Target, a DUF192 domain-containing protein from Methanosarcinaceae: MILKSNGNTVASDVEFATTFFSQSKGLMFKKNVPNDYALVFVFDKPIKTSVHMLFVRFPIDVLFLDDSKRIIKATTLKPWLGTSSSEKIVKYIIEMKQHKISEHGLVEGEQLFFDVP

Starting minibinder, 88 residues: MKIKELVEAAKEEAKEFAEELSEELGVEIEPEIIDLNEELYNLDVYKPYLAPPSFDEDGNFVLDIYIVDEDGNPAVLFRFIERPKKNQ

Predicted complex (target, then binder):
């Protein structure tokens, strides 16, 4: 479950990508994801990295988070050709269906709350 | 985890990924593991790097996923390549 500081639920169906290939695959090959779904990338150390949309068939909202789980970048990526770089070191990336950023008013600097397994 | 340990842990996942990719593309994809710089294998820091898909001179699909250190230096390549038509 991913929460805002006000207790609002951003996502209730959370999957964690913690392995090399789970992080490489991301949302590849999926036909869609539910509105309450999020994929959370967890890196061993904060790193600079990029998100790609290869084999991702639908638009997604992407959050780049620092080690305090604060949003440092929020963007929407188009299917197949979208790409975005963190530009700063990040500890987490959250991928969700499009419109989650606008739906929940997610902004840079906001801290999110979720338990990493 | 050192890159050496990551490579060993990722071998079965690479095979599974090749199977998923084969189904998606409708062609048979084989995984290859290529050591690029063994001097990096004792490093603890890594990230995946997905190269743009490409086609070789015979028109076979190629997708390369690298294990890189934090500076972007490649240590290992996981290559996913379409089985050549003329291998029969």
């Amino acid at each position: 479950m991913i929460l805002k500081s006000n207790g609002n639920t951003v996502a209730s169906d959370v999957e964690f990508a913690t392995t090399f290939f789970s992080q490489s695959k991301g949302l590849m090959f999926k036909k869609n994801v539910p509105n309450d779904y999020a994929l959370v990338f967890v890196f061993d150390k904060p790193i600079k990295t990029s998100v790609h949309m290869l084999f991702v068939r639908f638009p997604i909202d992407v959050l780049f988070l620092d080690d305090s789980k604060r949003i440092i970048k929020a963007t929407t990526l188009k299917p197949w050709l979208g790409t975005s770089s963190s530009e700063k070191i990040v500890k987490y990336i959250i991928e969700m269906k499009q419109h989650k950023i606008s739906e929940h008013g997610l902004v840079e600097g906001e801290q999110l709350f979720f338990d990493v397994p | 985890m050192k890159i050496k340990e990551l490579v060993e842990a990722a071998k079965e996942e690479a095979k599974e990924f090749a199977e998923e990719l084969s189904e998606e593309l409708g062609v048979e994809i084989e995984p290859e593991i290529i050591d690029l710089n063994e001097e990096l294998y004792n490093l603890d820091v890594y990230k995946p790097y997905l190269a743009p898909p490409s086609f070789d001179e015979d028109g076979n699909f190629v997708l390369d996923i690298y294990i890189v250190d934090e500076d972007g230096n490649p240590a290992v390549l996981f290559r996913f390549i379409e089985r050549p038509k003329k291998n029969q």

The site includes a target helix carrying F20, F21 and K25, with M28, F29, L54, F55 and R57 on loops. The binder's first helix runs from target F20 and F21 across to F29 and F55. Its strands also cover F20 and F21, and the second strand reaches target K48 and H52. All structures and outcomes here are computed predictions, not measurements, so real binding may differ. Each candidate is built on the current lead and compared with it.

The first candidate combines A14M, in the binder's first helix, with F80K, in its fifth strand, and is predicted to diminish binding sharply. Both original residues rest against target F21, and without them the binder has no reliable placement. Methionine may crowd a space suited to alanine, or lysine may bring a charge into a nonpolar cluster, but the pair doesn't tell us which.

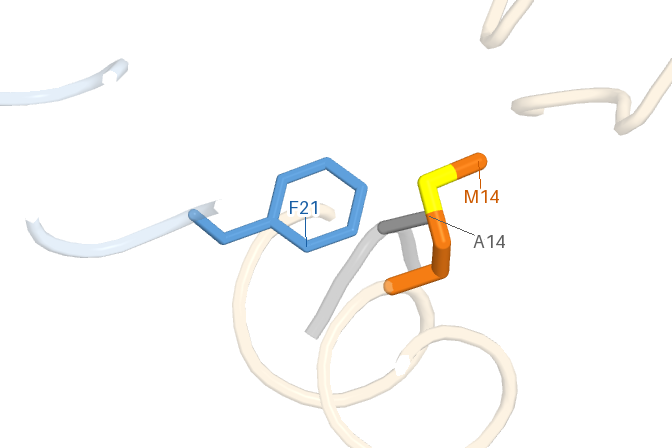
A14M beside target F21, with the old side chain in gray, the new one in orange and the target in blue. The close-ups each come from a single predicted structure, whose polar contacts are dashed; some don't hold up in repeat predictions, and the text doesn't count them.

A9E, also in the first helix, is predicted to boost binding greatly. Neither alanine nor glutamate makes a steady target contact here. Elsewhere, binder E13 gains packing against target T19, while binder L50 loses it against target L54. These small shifts don't explain so large an effect, though glutamate might help the helix or the charge balance. This candidate becomes the current lead.

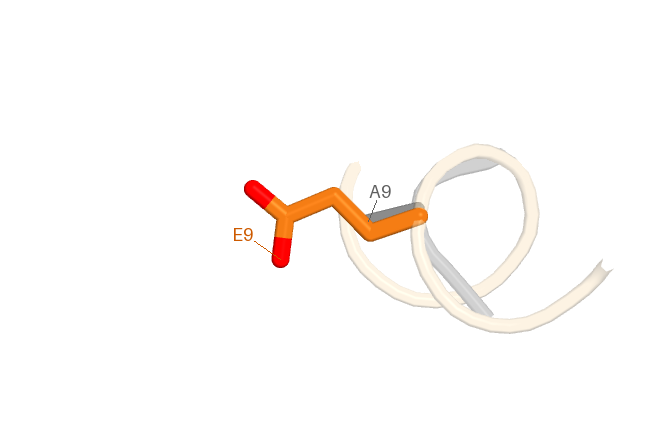
A9E, with no target residue near enough to be drawn.

With K47M in the second strand and P53Y in a loop, predicted binding is greatly diminished. Binder K47 lies against target I47 and hydrogen-bonds to the backbone of target K48, and methionine trades both for contact with target T49. Binder position 53 touches target L54 as either proline or tyrosine. The lost hydrogen bond is a plausible cause, although removing proline could also loosen the loop.

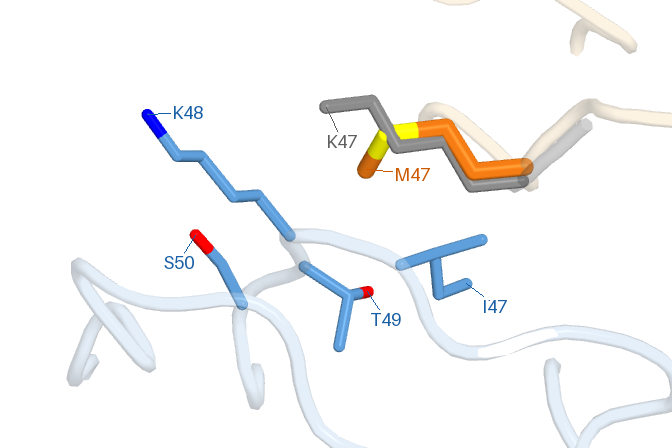
K47M with target I47, K48, T49 and S50.

Pairing E13F in the first helix with I67E in the fourth strand is predicted to diminish binding severely. In the current lead, E13 hydrogen-bonds to target T19 and leans on T19 and F21, while binder I67 covers target F20. The candidate has no dependable bound arrangement. Either change could be responsible, since one removes a polar partner for threonine and the other puts a carboxylate by an aromatic ring.

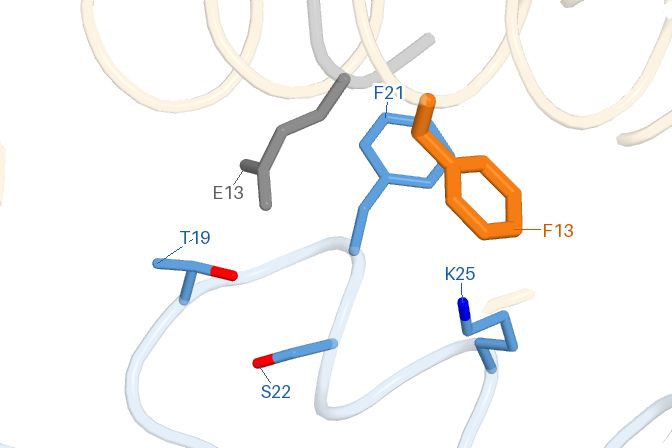
E13F laid onto the current lead's pose, with target T19, F21, S22 and K25.

F17D, on its own, greatly diminishes predicted binding. This phenylalanine projects from the binder's first helix and touches target F21, K25, M28 and F29. With aspartate there, the complex can't be modelled with confidence. A short, charged side chain probably can't fill that largely nonpolar space, and would be costly to strip of water even with a lysine nearby.

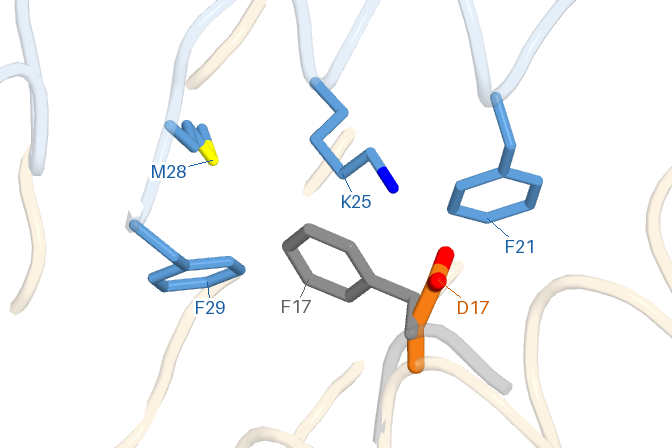
F17D overlaid on the current lead's pose, among target F21, K25, M28 and F29.

The candidate carrying L25I in the first helix and Y66W in the fourth strand is predicted to diminish binding. Binder position 25 keeps its contact with target F55, and position 66 only grazes target F20 with either ring. Binder L50 even regains target L54, so the contacts offer no clear explanation. Isoleucine's lower helix preference or tryptophan's bulk might matter.

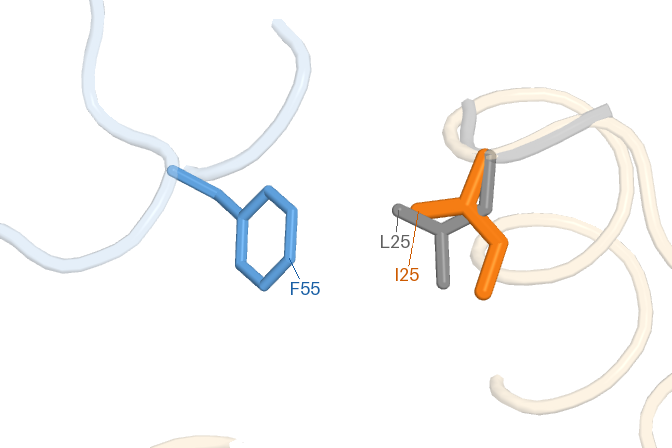
L25I next to target F55.

Predicted binding is diminished by I65T, in the fourth strand. The isoleucine sits against target F20, whereas threonine meets target F21 instead, and binder L50 again picks up target L54. The likely cost is that a smaller, partly polar side chain covers these aromatic rings less well.

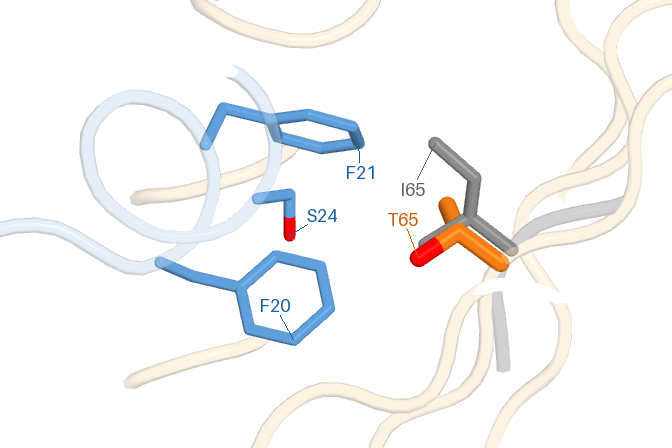
I65T with target F20, F21 and S24.

Together, P48I in the second strand and L63I in the fourth are predicted to diminish binding by a wide margin. Binder P48 lies against target F20, while binder L63 only brushes target L54 and F55. No trustworthy placement remains after the changes. Proline rings often fit well against aromatic faces and also restrict the backbone, so P48I is a reasonable suspect, but L63I could equally disturb the fold.

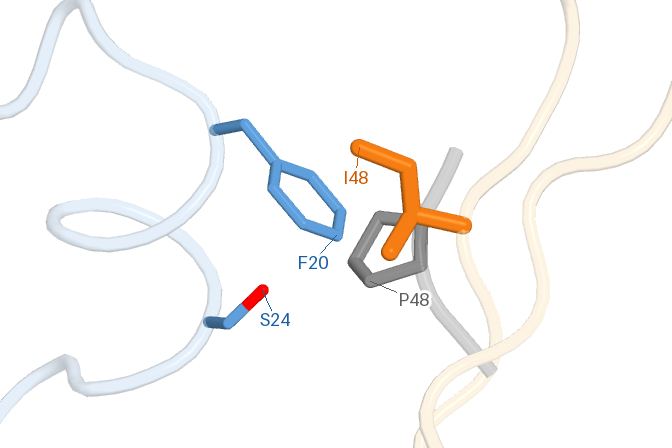
P48I beside target F20 and S24.

E24F in the first helix, combined with I67L in the fourth strand, is predicted to boost binding. Binder E24 touches target F29 and F55 and forms a salt bridge with target R57. Phenylalanine gives up the bridge, but contacts all three and reaches target W80 as well. Binder L67 stays on target F20. Meanwhile, binder E20 and P48 gain packing on target K25 and S24 respectively, and binder L25 loses target F55. A ring seems well suited to this aromatic patch, though the leucine may share the credit. Both changes join A9E in the current lead.

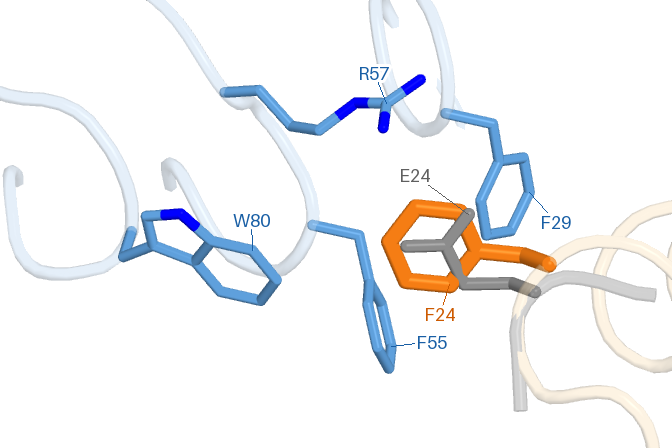
E24F with target F29, F55, R57 and W80.

A10S leaves predicted binding essentially unchanged. This position in the first helix sits against target F21 as either alanine or serine, which suggests that a small side chain fits with or without a hydroxyl. The current lead keeps its alanine.

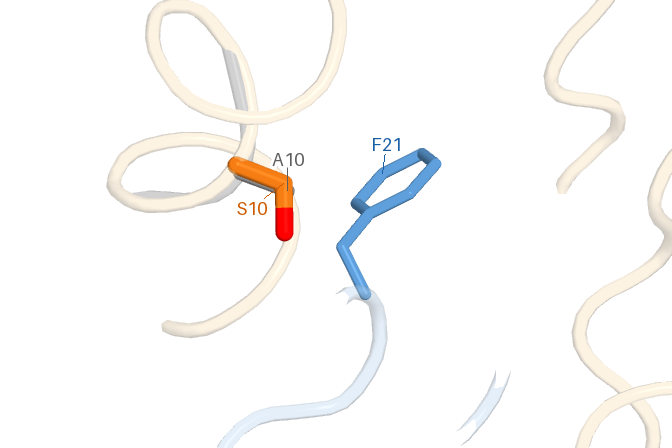
A10S next to target F21.

When A10S comes with L6V, a turn earlier in the same helix, the prediction is a boost in binding. The partners stay the same, with binder position 6 on target F20 and position 10 on target F21. Because serine alone made little difference, the gain probably comes from valine or from the combination. The shorter side chain may fit the ring more comfortably, but the contacts don't show why. Both changes are carried forward.

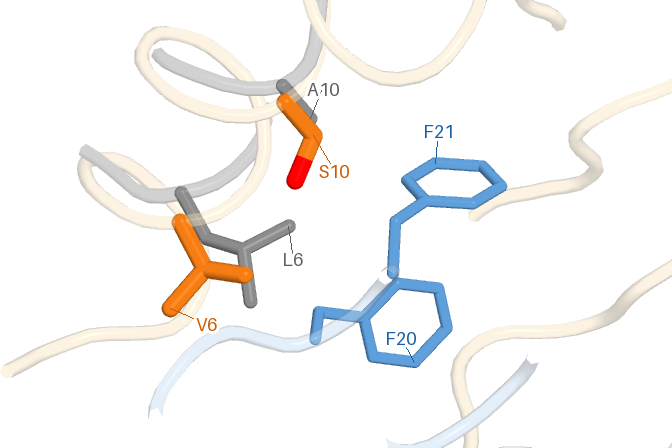
L6V and A10S beside target F20 and F21.

L21I, further along that helix, is predicted to diminish binding. Leucine reaches both target F29 and F55, whereas isoleucine only skims F29. The two are equally large and both nonpolar, so shape is the likely issue: branching closer to the backbone appears to move the bulk away from those rings.

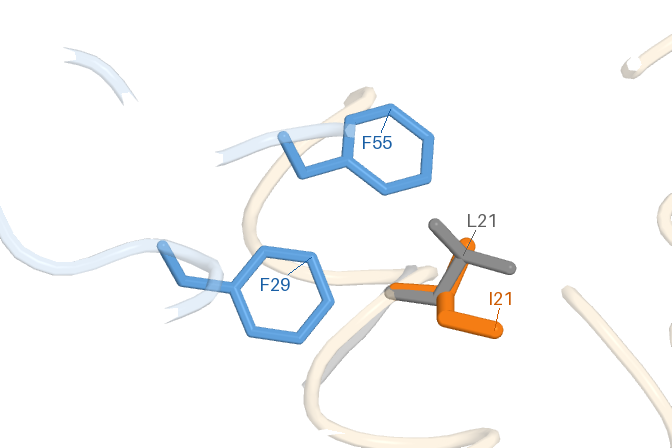
L21I with target F29 and F55.

A candidate with M1N at the binder's N terminus and I65Y in the fourth strand is predicted to diminish binding heavily. Position 1 keeps its backbone hydrogen bond to target D44. Tyrosine at 65 leaves target F20 to lie against target S24 and hydrogen-bond to its backbone. Binder Y46 also gains a hydrogen bond to target D44, and binder L50 touches target L54. M1N can't be excluded, but both replacements of I65 lose target F20, suggesting that new contacts elsewhere don't make up for that packing.

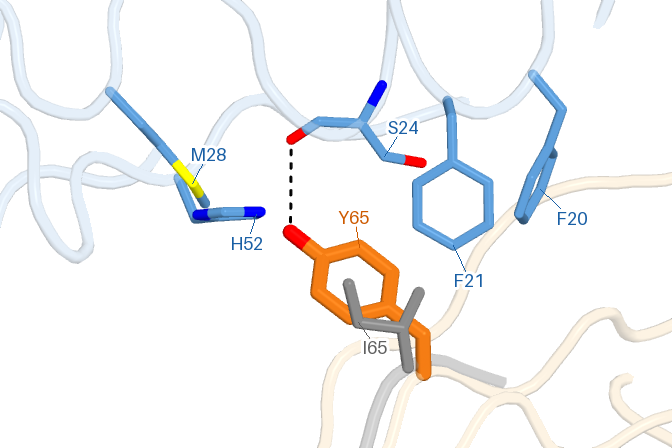
I65Y among target F20, F21, S24, M28 and H52.

Combining Y46V in a loop with L50S in the second strand strongly diminishes predicted binding. Binder Y46 covers target F20 and binder L50 rests on target H52, while their smaller replacements make only glancing contact with target I47 and L54 respectively. Nearby, binder V45 loses target K45 and I47, and binder K47 loses target I47. This whole edge appears to loosen, though the effect can't be assigned to either change.

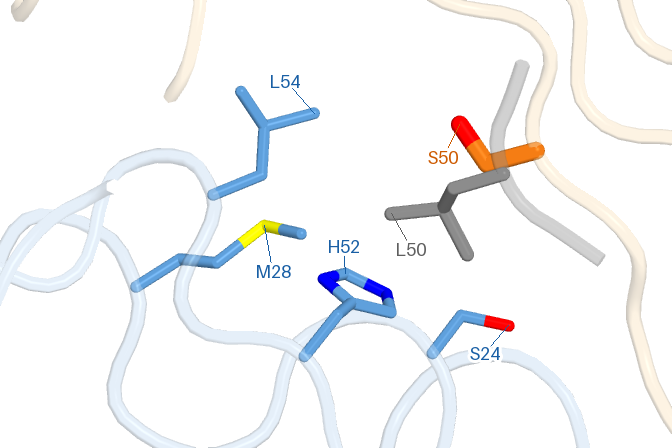
L50S with target S24, M28, H52 and L54.

Tried alone, K47M is predicted to diminish binding. In the current lead, the lysine lies along target I47 and T49 and hydrogen-bonds to the backbone of target K48. Methionine makes only faint contact with target F20 and K48, and binder V45 loses target I47. This suggests that K47M contributed to the larger drop seen alongside P53Y, although the background has since changed.

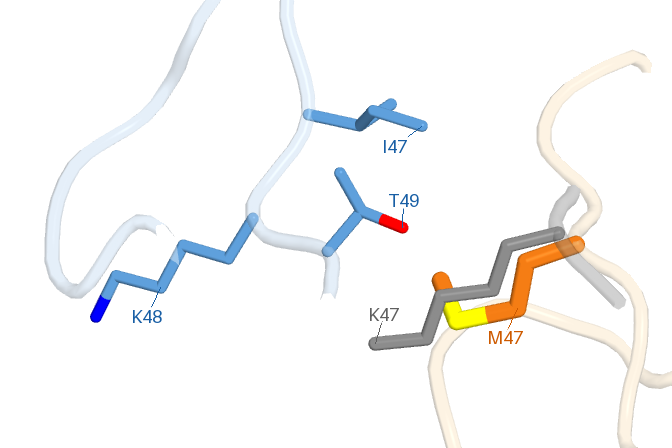
K47M beside target I47, K48 and T49.

At the same position, K47F also diminishes predicted binding. The ring retains target I47 but loses target T49 and the hydrogen bond, while binder V45 comes away from target K45 and I47. Both nonpolar replacements drop that hydrogen bond, so lysine probably suits this spot by allowing packing and polar contact together.

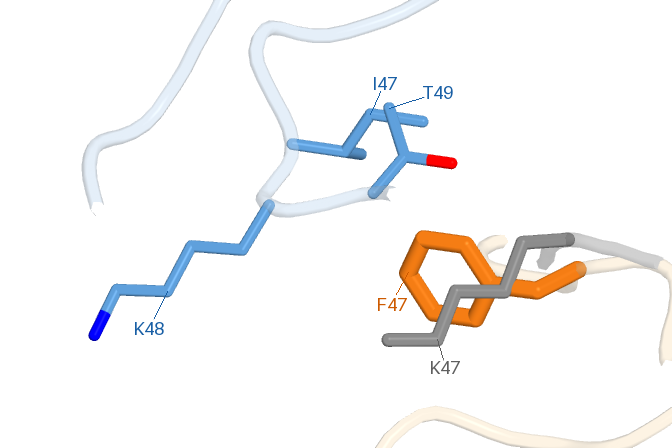
K47F beside target I47, K48 and T49.

The best design overall carries L6V, A9E, A10S, E24F and I67L, which together are predicted to boost binding greatly over the start, with a confidently modelled interface.

Its sequence: MKIKEVVEESKEEAKEFAEELSEFLGVEIEPEIIDLNEELYNLDVYKPYLAPPSFDEDGNFVLDIYLVDEDGNPAVLFRFIERPKKNQ

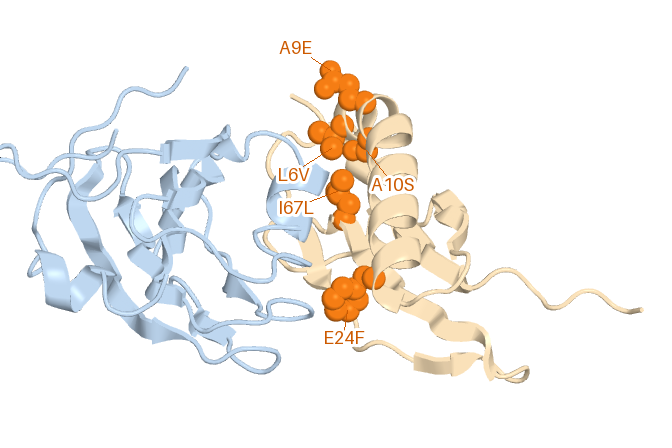
The final complex, with the target in pale blue, the binder in pale orange and side chains that differ from the start as orange spheres.

For this target, the predictions favor closely fitted, mostly nonpolar cover over its aromatic residues. Target F20 is surrounded by binder V6, Y46, P48, I65, L67 and F78. Target F21 takes small side chains at binder positions 10 and 14, along with the rings of binder F17, F78 and F80. Toward target F29, F55 and W80, the favored binder residues are a phenylalanine at 17, a leucine at 21 and probably an aromatic ring at 24.

Around that core, the favored design keeps binder E13 on target T19, binder E20 paired with target K25, binder K47 on the backbone of target K48, and binder L50 against target H52. Glutamate is preferred to alanine at binder position 9 despite having no steady contact. The predictions argue against putting charged or polar groups in place of the large nonpolar core residues, against nonpolar replacements for binder K47, and against assuming that isoleucine can stand in for leucine.